Mutating a minibinder against ribosome maturation factor RimP

Our target was the bacterial ribosome maturation factor RimP: MTSGSFAFGRFILVENEKWARERATFLFHRERCMDTRFADIVQLEVAKSDTTLVAIENAPGMVSVVLMKPGRDISIDELERVSRAISHAFIELYGDDYLPAFEVTSPGLDRVLKTARELDLFAGRFVRVATKESRGPIIGTLGASGGDSLHVTVLGVDRVFDMRQVTKISLWDEILGGACEG

We began with this minibinder: QLPVDEILAVRKVGDDEYEIAYTEPGRPYEYRDAYVRRDELRALLARQFGSERMADDILRRLRRGEWIVFQRRR

Co-folded model of the target and the binder:
């Protein structure tokens, strides 16, 4: 859990084992606290906005705050304001030094949906479903999920899948994936 | 040519049409909106991030339907 402090890999750091342990402990707490503290700030600030938090995704060197709002009524000014509010609130409480590099973004047109919350948020959207049994992609409109089952309307017919048989659910866009709904 | 200091946000709105929110030099708190074509956007992003690779990655994400709000420069 402390390998991050040895990412520098320098001979001097290895020779000072006490310093290395103290630095590793500090980096571990900093990283864990930053994730929790940043996530709490994001949730609070997004809740004050007209947007909905889809996910906070940690990638090397960048935290992505994924937001959604229906249609093309998204105001770029409002989204920049949300980003500024997150920065301001975090810096006020924890200082500038710990603010992670982050961006605010929308879900991609082919986002993989991984949680029950995401399935609820994207109900009514076109999806591609892969199952353990299907030989080809299943494309349809995502219905309300019921925990253990997934409902997808395919060519006007409601199909019900056991969630244990579902291996992947992703948003599907006719521009990216073709015109099979058309 | 738009007098762009910093692009704050961007989304794709058409085949060769991108909407940006941006600031002008000397006016860091006056936010403006404009539509730009891909080639101009690419040049602006490459300048802002110092990397043609980052500009291309951002364009790819925009083609996938993401809109992006960048962290303000300090």
């Amino acid at each position: 859990m402390t390998s991050g402090s040895f990412a520098f890999g320098r001979f001097i750091l290895v020779e000072n084992e006490k310093w290395a342990r103290e630095r590793a402990t500090f980096l571990f707490h900093r990283e864990r606290c930053m994730d929790t503290r940043f996530a709490d700030i994001v949730q609070l600030e997004v809740a004050k906005s007209d947007t909905t938090l889809v996910a906070i995704e940690n990638a090397p060197g960048m935290v992505s705050v994924v937001l959604m709002k229906p249609g093309r009524d998204i105001s770029i000014d409002e989204l920049e304001r949300v980003s500024r509010a997150i920065s301001h609130a975090f810096i006020e409480l924890y200082g500038d030094d710990y603010l992670p590099a982050f961006e605010v973004t929308s879900p991609g047109l082919d986002r993989v949906l991984k949680t029950a919350r995401e399935l609820d948020l994207f109900a009514g959207r076109f999806v591609r479903v892969a199952t353990k049994e299907s030989r080809g992609p299943i494309i349809g409109t995502l219905g309300a999920s019921g925990g253990d089952s997934l409902h997808v309307t395919v060519l006007g017919v409601d199909r019900v899948f056991d969630m244990r048989q579902v291996t992947k659910i992703s948003l599907w866009d006719e521009i990216l994936g073709g015109a099979c709904e058309g | 040519q738009l007098p762009v200091d910093e692009i704050l946000a961007v989304r794709k709105v058409g085949d060769d049409e991108y909407e940006i929110a941006y600031t002008e030099p000397g006016r860091p708190y006056e936010y403006r909106d404009a539509y730009v074509r891909r080639d101009e956007l690419r040049a602006l992003l490459a300048r802002q991030f110092g990397s043609e690779r980052m500009a291309d990655d951002i364009l790819r994400r925009l083609r996938r339907g993401e809109w992006i709000v960048f962290q303000r420069r300090r």

Every structure and effect here was predicted rather than measured, and real binding may differ.

The first candidate altered the binder by Q71N, which left its predicted grip about as it was. In a binder loop, Q71 had hydrogen-bonded to the backbone of target P100 and rested against A101 and F102. The shorter asparagine bonded to target S87 and paired backbones with F102. The pose shifted, trading some contacts for others, and the starting design remained our template, the base for further mutations.

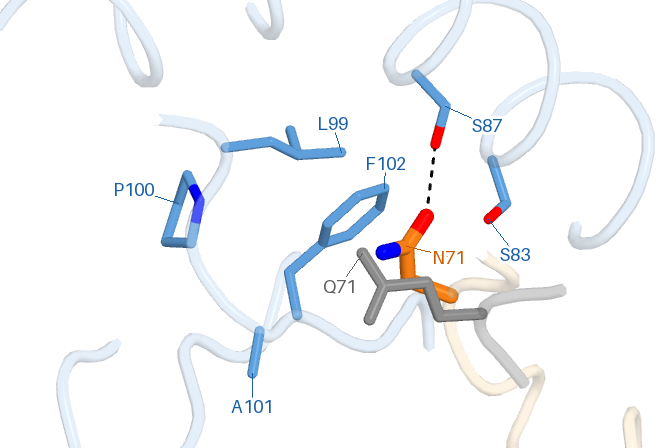
Q71N near target S87, P100 and F102, with the old side chain gray, the new one orange and target residues blue. Only one of the repeated predictions is pictured each time, with dashes for its possible hydrogen bonds; the text follows the consensus of the predictions, so the two can differ.

Next came A21R together with Q71N, and predicted affinity went up. On the binder's second strand, A21 had only grazed target I76, whereas arginine formed salt bridges with D77 and E80 on a target helix. N71 behaved as before. Since Q71N alone had made little difference, the gain probably came from putting a positive charge beside that acidic pair. Both mutations entered the template.

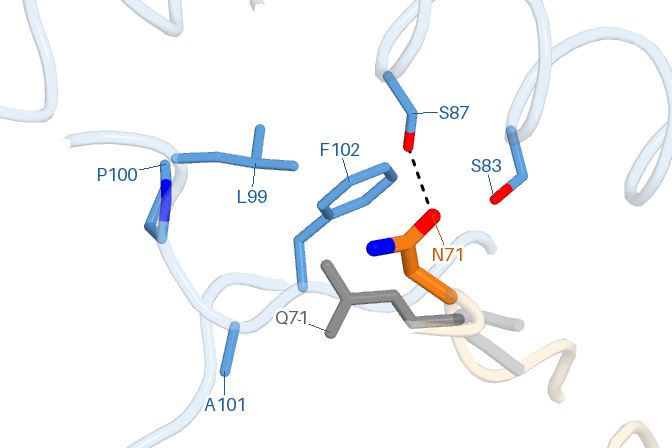
Q71N in the double mutant, beside target S87, P100 and F102.

Grafting N71L onto this template loosened its modelled grip. Leucine kept the backbone pairing with target F102 and lay against L99, but it could not hydrogen-bond to S87. Apparently the extra hydrophobic contact was a poor exchange for a polar amide, and N71 stayed.

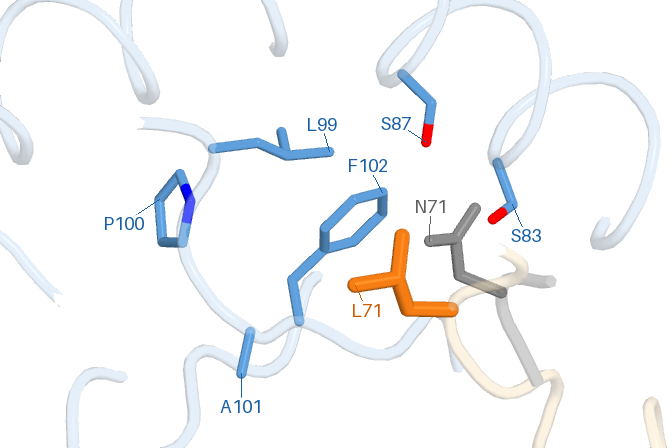
N71L among target S87, L99 and F102.

The F70L candidate's predicted affinity decreased. F70, on the binder's fourth strand, had merely brushed target F102 and E103, and leucine made no lasting contact. Elsewhere, binder V69 lost touch with target I76, and binder E66 came near the similarly charged target E103. Perhaps the aromatic ring helped position this stretch of the binder. The template kept it.

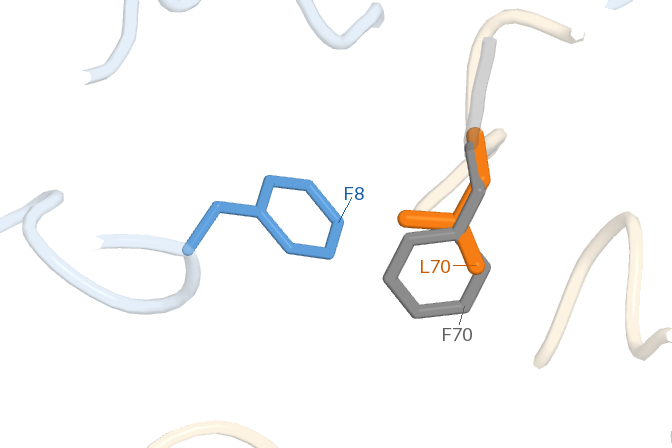
F70L with target F8, the old binder superimposed on the new pose.

With R61L and R73H together, the binder was expected to associate far less readily than the template. R61, on its second helix, had formed a salt bridge with target E103, while R73, in a loop, had bridged to target D96 and bonded to the backbone of L99. No reliable pose emerged, and the pair was dropped. Lost charge pairing is a plausible cause, but we cannot divide the blame.

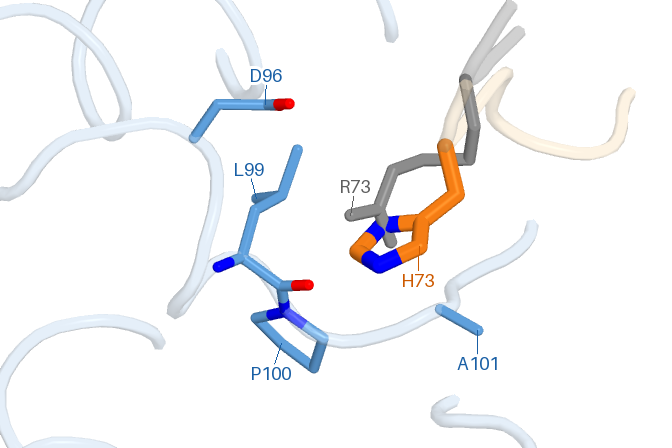
R73H near target D96, L99 and P100.

The binder was then altered by N71Y, and its computed grip weakened. Tyrosine lay against target S87, L99 and F102 and preserved the backbone pairing, but the hydrogen bond to S87 disappeared, as did the bridge from binder R73 to target D96. As with leucine, a bulkier, greasier group seemed to suit this spot less than an amide, so the template stood.

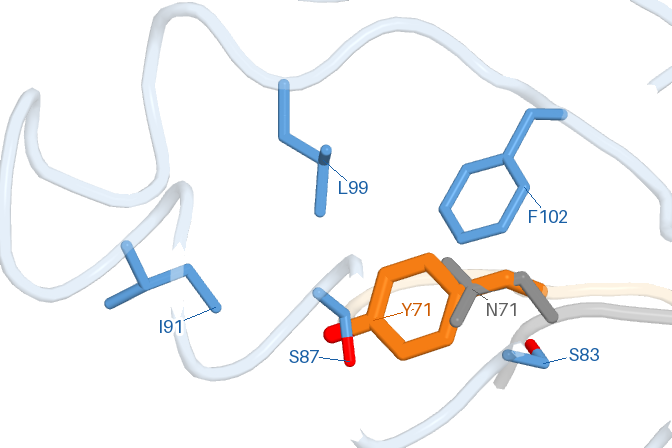
N71Y beside target S87, I91, L99 and F102.

For F70D, predicted affinity fell sharply. The light contacts of phenylalanine with target F102 and E103 gave way to a complex that could not be placed with confidence. Aspartate may have both removed hydrophobic support and repelled E103, though we have no trustworthy contacts to confirm that. F70 was retained.

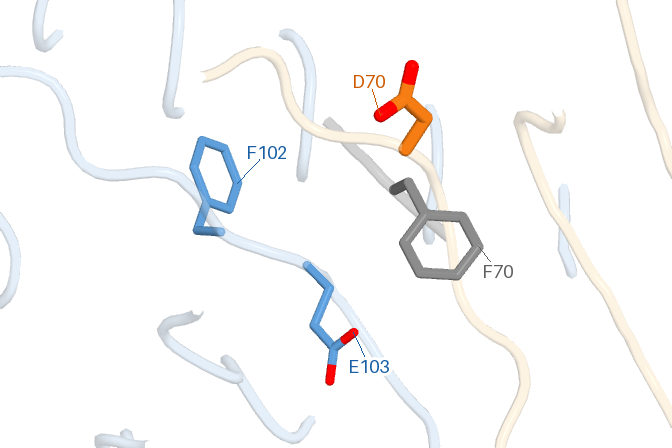
F70D overlaid on the earlier design's pose, with target F102 and E103.

Introducing N71K and R73K loosened the expected grip. The template had used these positions to hydrogen-bond with target S87, L99 and F102 and to pair with D96, and the double lysine candidate had no dependable pose. Lysine preserves arginine's charge, but reproduces neither its hydrogen-bonding geometry nor asparagine's compact shape. Either mutation could have been responsible, and neither was kept.

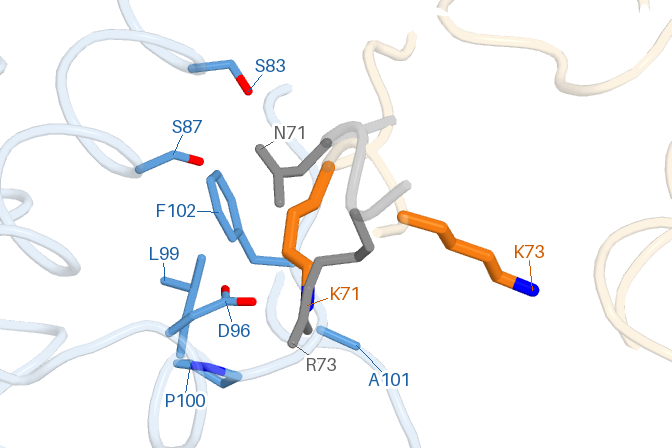
N71K and R73K with target S87, D96, L99 and F102.

The Y31R candidate's predicted affinity increased. In a binder loop, tyrosine had been making only glancing contact with target R84. Arginine formed a salt bridge with target E80, adding another positive charge at the acidic part of that helix. This seemingly outweighed both its closeness to the positive R84 and the loss of the bridge between binder R73 and target D96. The candidate became our template.

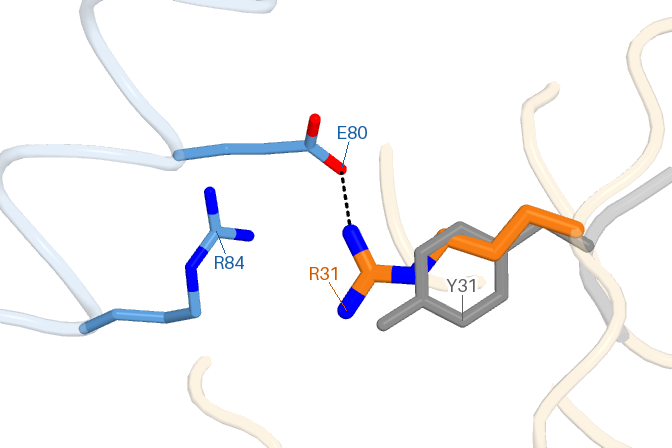
Y31R beside target E80 and R84.

Carrying Y29D, the binder was predicted to associate about as readily as the template. Neither residue at this loop position held a consistent contact with RimP, which probably explains the indifference. Binder W67 picked up a contact with target I74, to no evident benefit, and Y29 stayed.

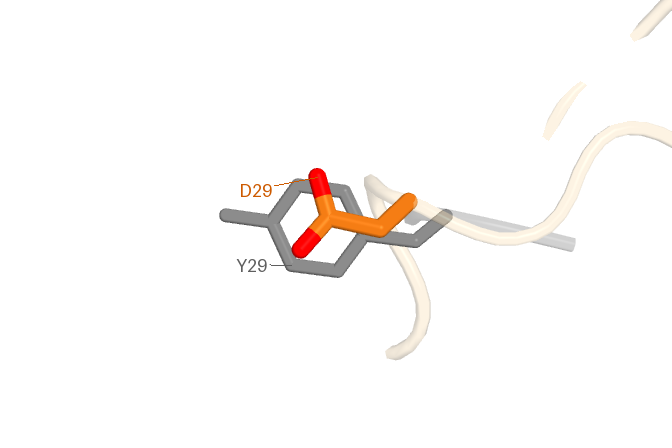
Y29D, with no target residue near enough to be drawn.

Altering the binder by E66R tightened its modelled grip. The glutamate, in a binder loop, had only skimmed target residues T105 to G108. Arginine settled against T105 and S106, hydrogen-bonding to the former and to the backbone of the latter. Binder M54 and D57 also gained contacts with target G61 and P60, respectively, while binder R64 lost its bridge to target D110. The benefit may have lain in removing a negative charge near target E103 and D110, so the new bonds need not have been the cause. E66R was carried forward.

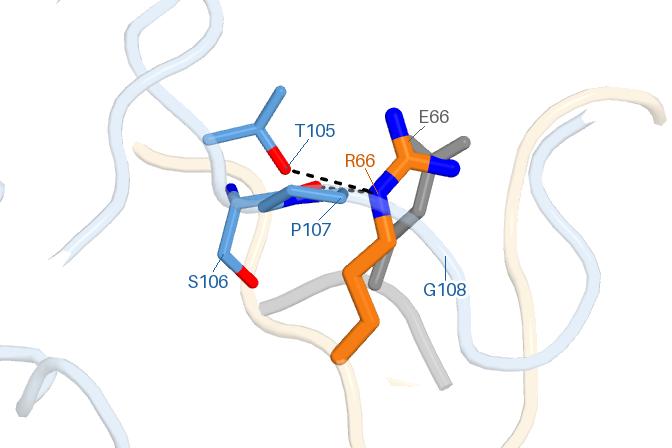
E66R alongside target T105, S106, P107 and G108.

With V69F, computed affinity went down. On the fourth strand, valine had nestled against target L79 and E80 while pairing backbones with V104. Phenylalanine kept that pairing but exchanged L79 for S83, and binder R21 lost its bridge to target E80. The ring was probably too large for the space beside the helix, and we kept valine.

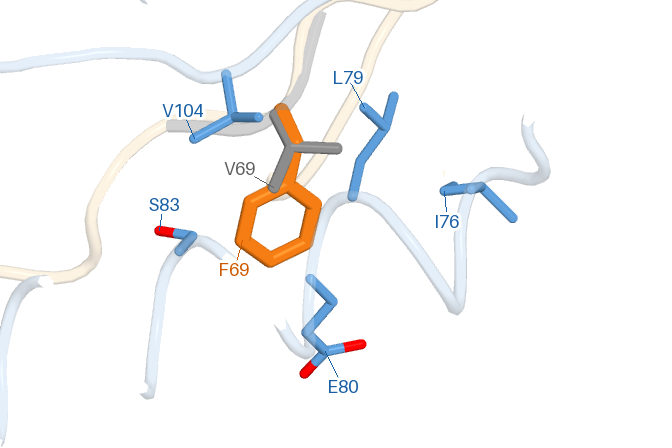
V69F among target L79, E80, S83 and V104.

Grafting R66L onto the template left its predicted grip essentially unchanged. Leucine gave up the hydrogen bonds to target T105 and S106 and leaned on S106 and P107, while binder N71 found bonds to target S83 and S87. This suggested that losing glutamate had mattered more than gaining arginine. R66 remained in place.

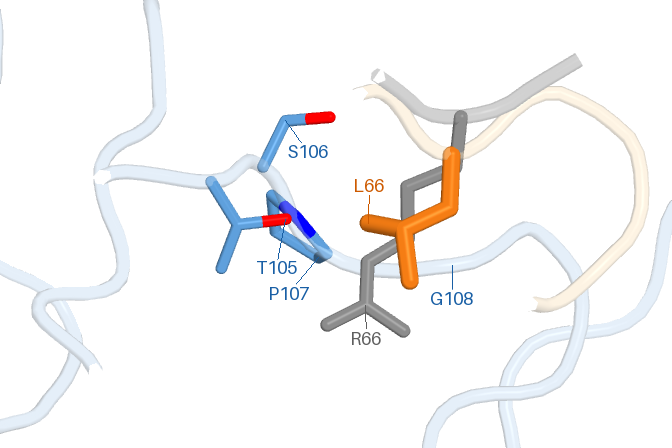
R66L next to target T105, S106 and P107.

For the candidate combining R21G and N71Y, expected affinity decreased greatly. Glycine surrendered the contact with target I76 and the salt bridges to D77 and E80. Tyrosine again lay against target S87, L99 and F102, without asparagine's side-chain bond to the F102 backbone. N71Y alone had done less harm on an earlier template, so removing R21 probably deepened the loss, although R21G was never tried by itself. Both were discarded.

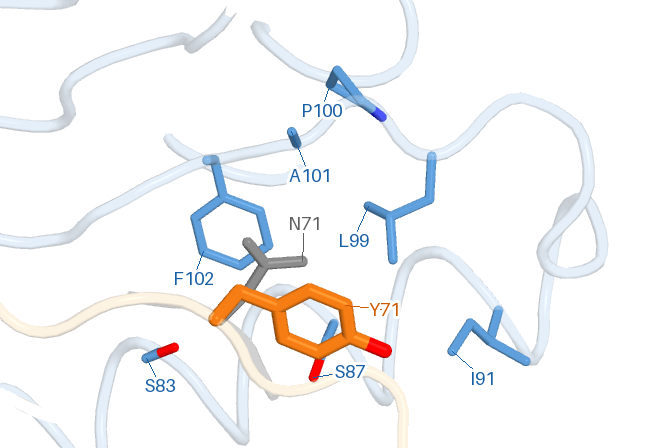
N71Y in the double mutant, near target S87, L99 and F102.

The R61Y candidate was predicted to associate less readily than the template. Tyrosine touched target A59, P60 and E103 and hydrogen-bonded to S64 and E103, but the salt bridge to E103 was gone. Binder R31 also lost its bridge to target E80, and binder R66 its bond to target T105. A broader footprint apparently could not repay those losses, so arginine stayed.

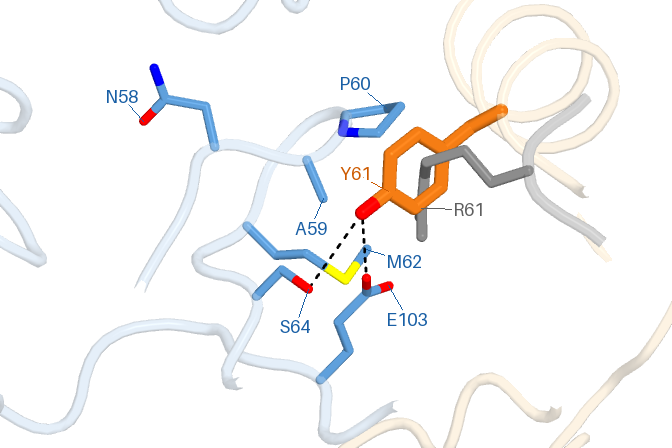
R61Y surrounded by target A59, P60, S64 and E103.

When the binder was altered by R66H, its computed grip held about steady. Histidine rested on target S106 and G108 without arginine's hydrogen bonds, and binder N71 swapped its side-chain bond from the backbone of target F102 to S87. Position 66 again looked tolerant once the acid was gone, and the template was unchanged.

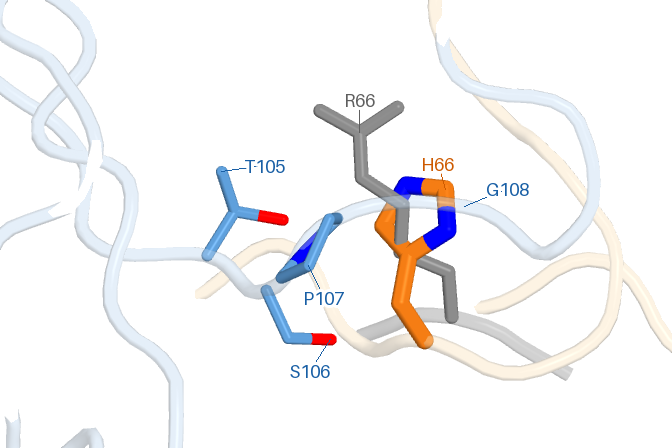
R66H beside target T105, S106 and G108.

The best design overall carried A21R, Y31R, E66R and Q71N. It had a confidently modelled interface and was predicted to bind far better than the start. Its sequence was: QLPVDEILAVRKVGDDEYEIRYTEPGRPYERRDAYVRRDELRALLARQFGSERMADDILRRLRRGRWIVFNRRR

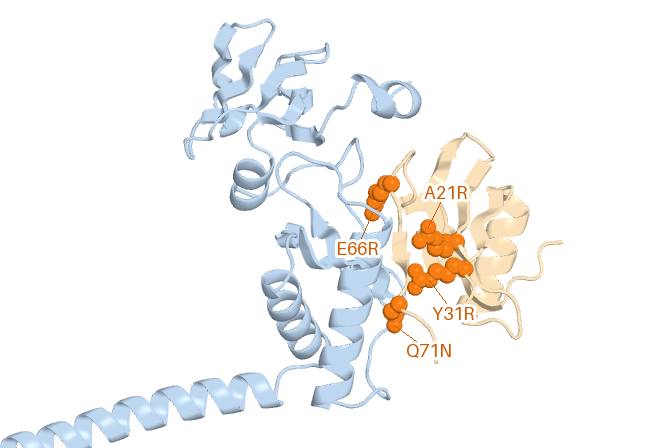
The whole final complex, with the target pale blue, the binder pale orange and side chains that differ from the start as orange spheres.

So what did RimP want from a binder? The predictions favored positive charge facing its acidic residues, with arginine at binder position 21 for target D77 and E80, at 31 for E80, and at 61 for E103. They also favored backbone pairing from binder V69 and N71 to target V104 and F102, supported by a compact hydrophobic side chain at 69, phenylalanine at 70 and a polar amide at 71. Around these, binder A9 and W67 covered target I76, and binder F49, M54 and F70 met target M62, though of those only F70 was varied.

At binder position 66, arginine, leucine and histidine fared alike, and glutamate was the residue to avoid. The predictions also argued against an aromatic ring at 69, leucine or especially aspartate at 70, leucine or tyrosine at 71, and giving up the salt bridges at 21 or 61, even when a replacement touched more of the target.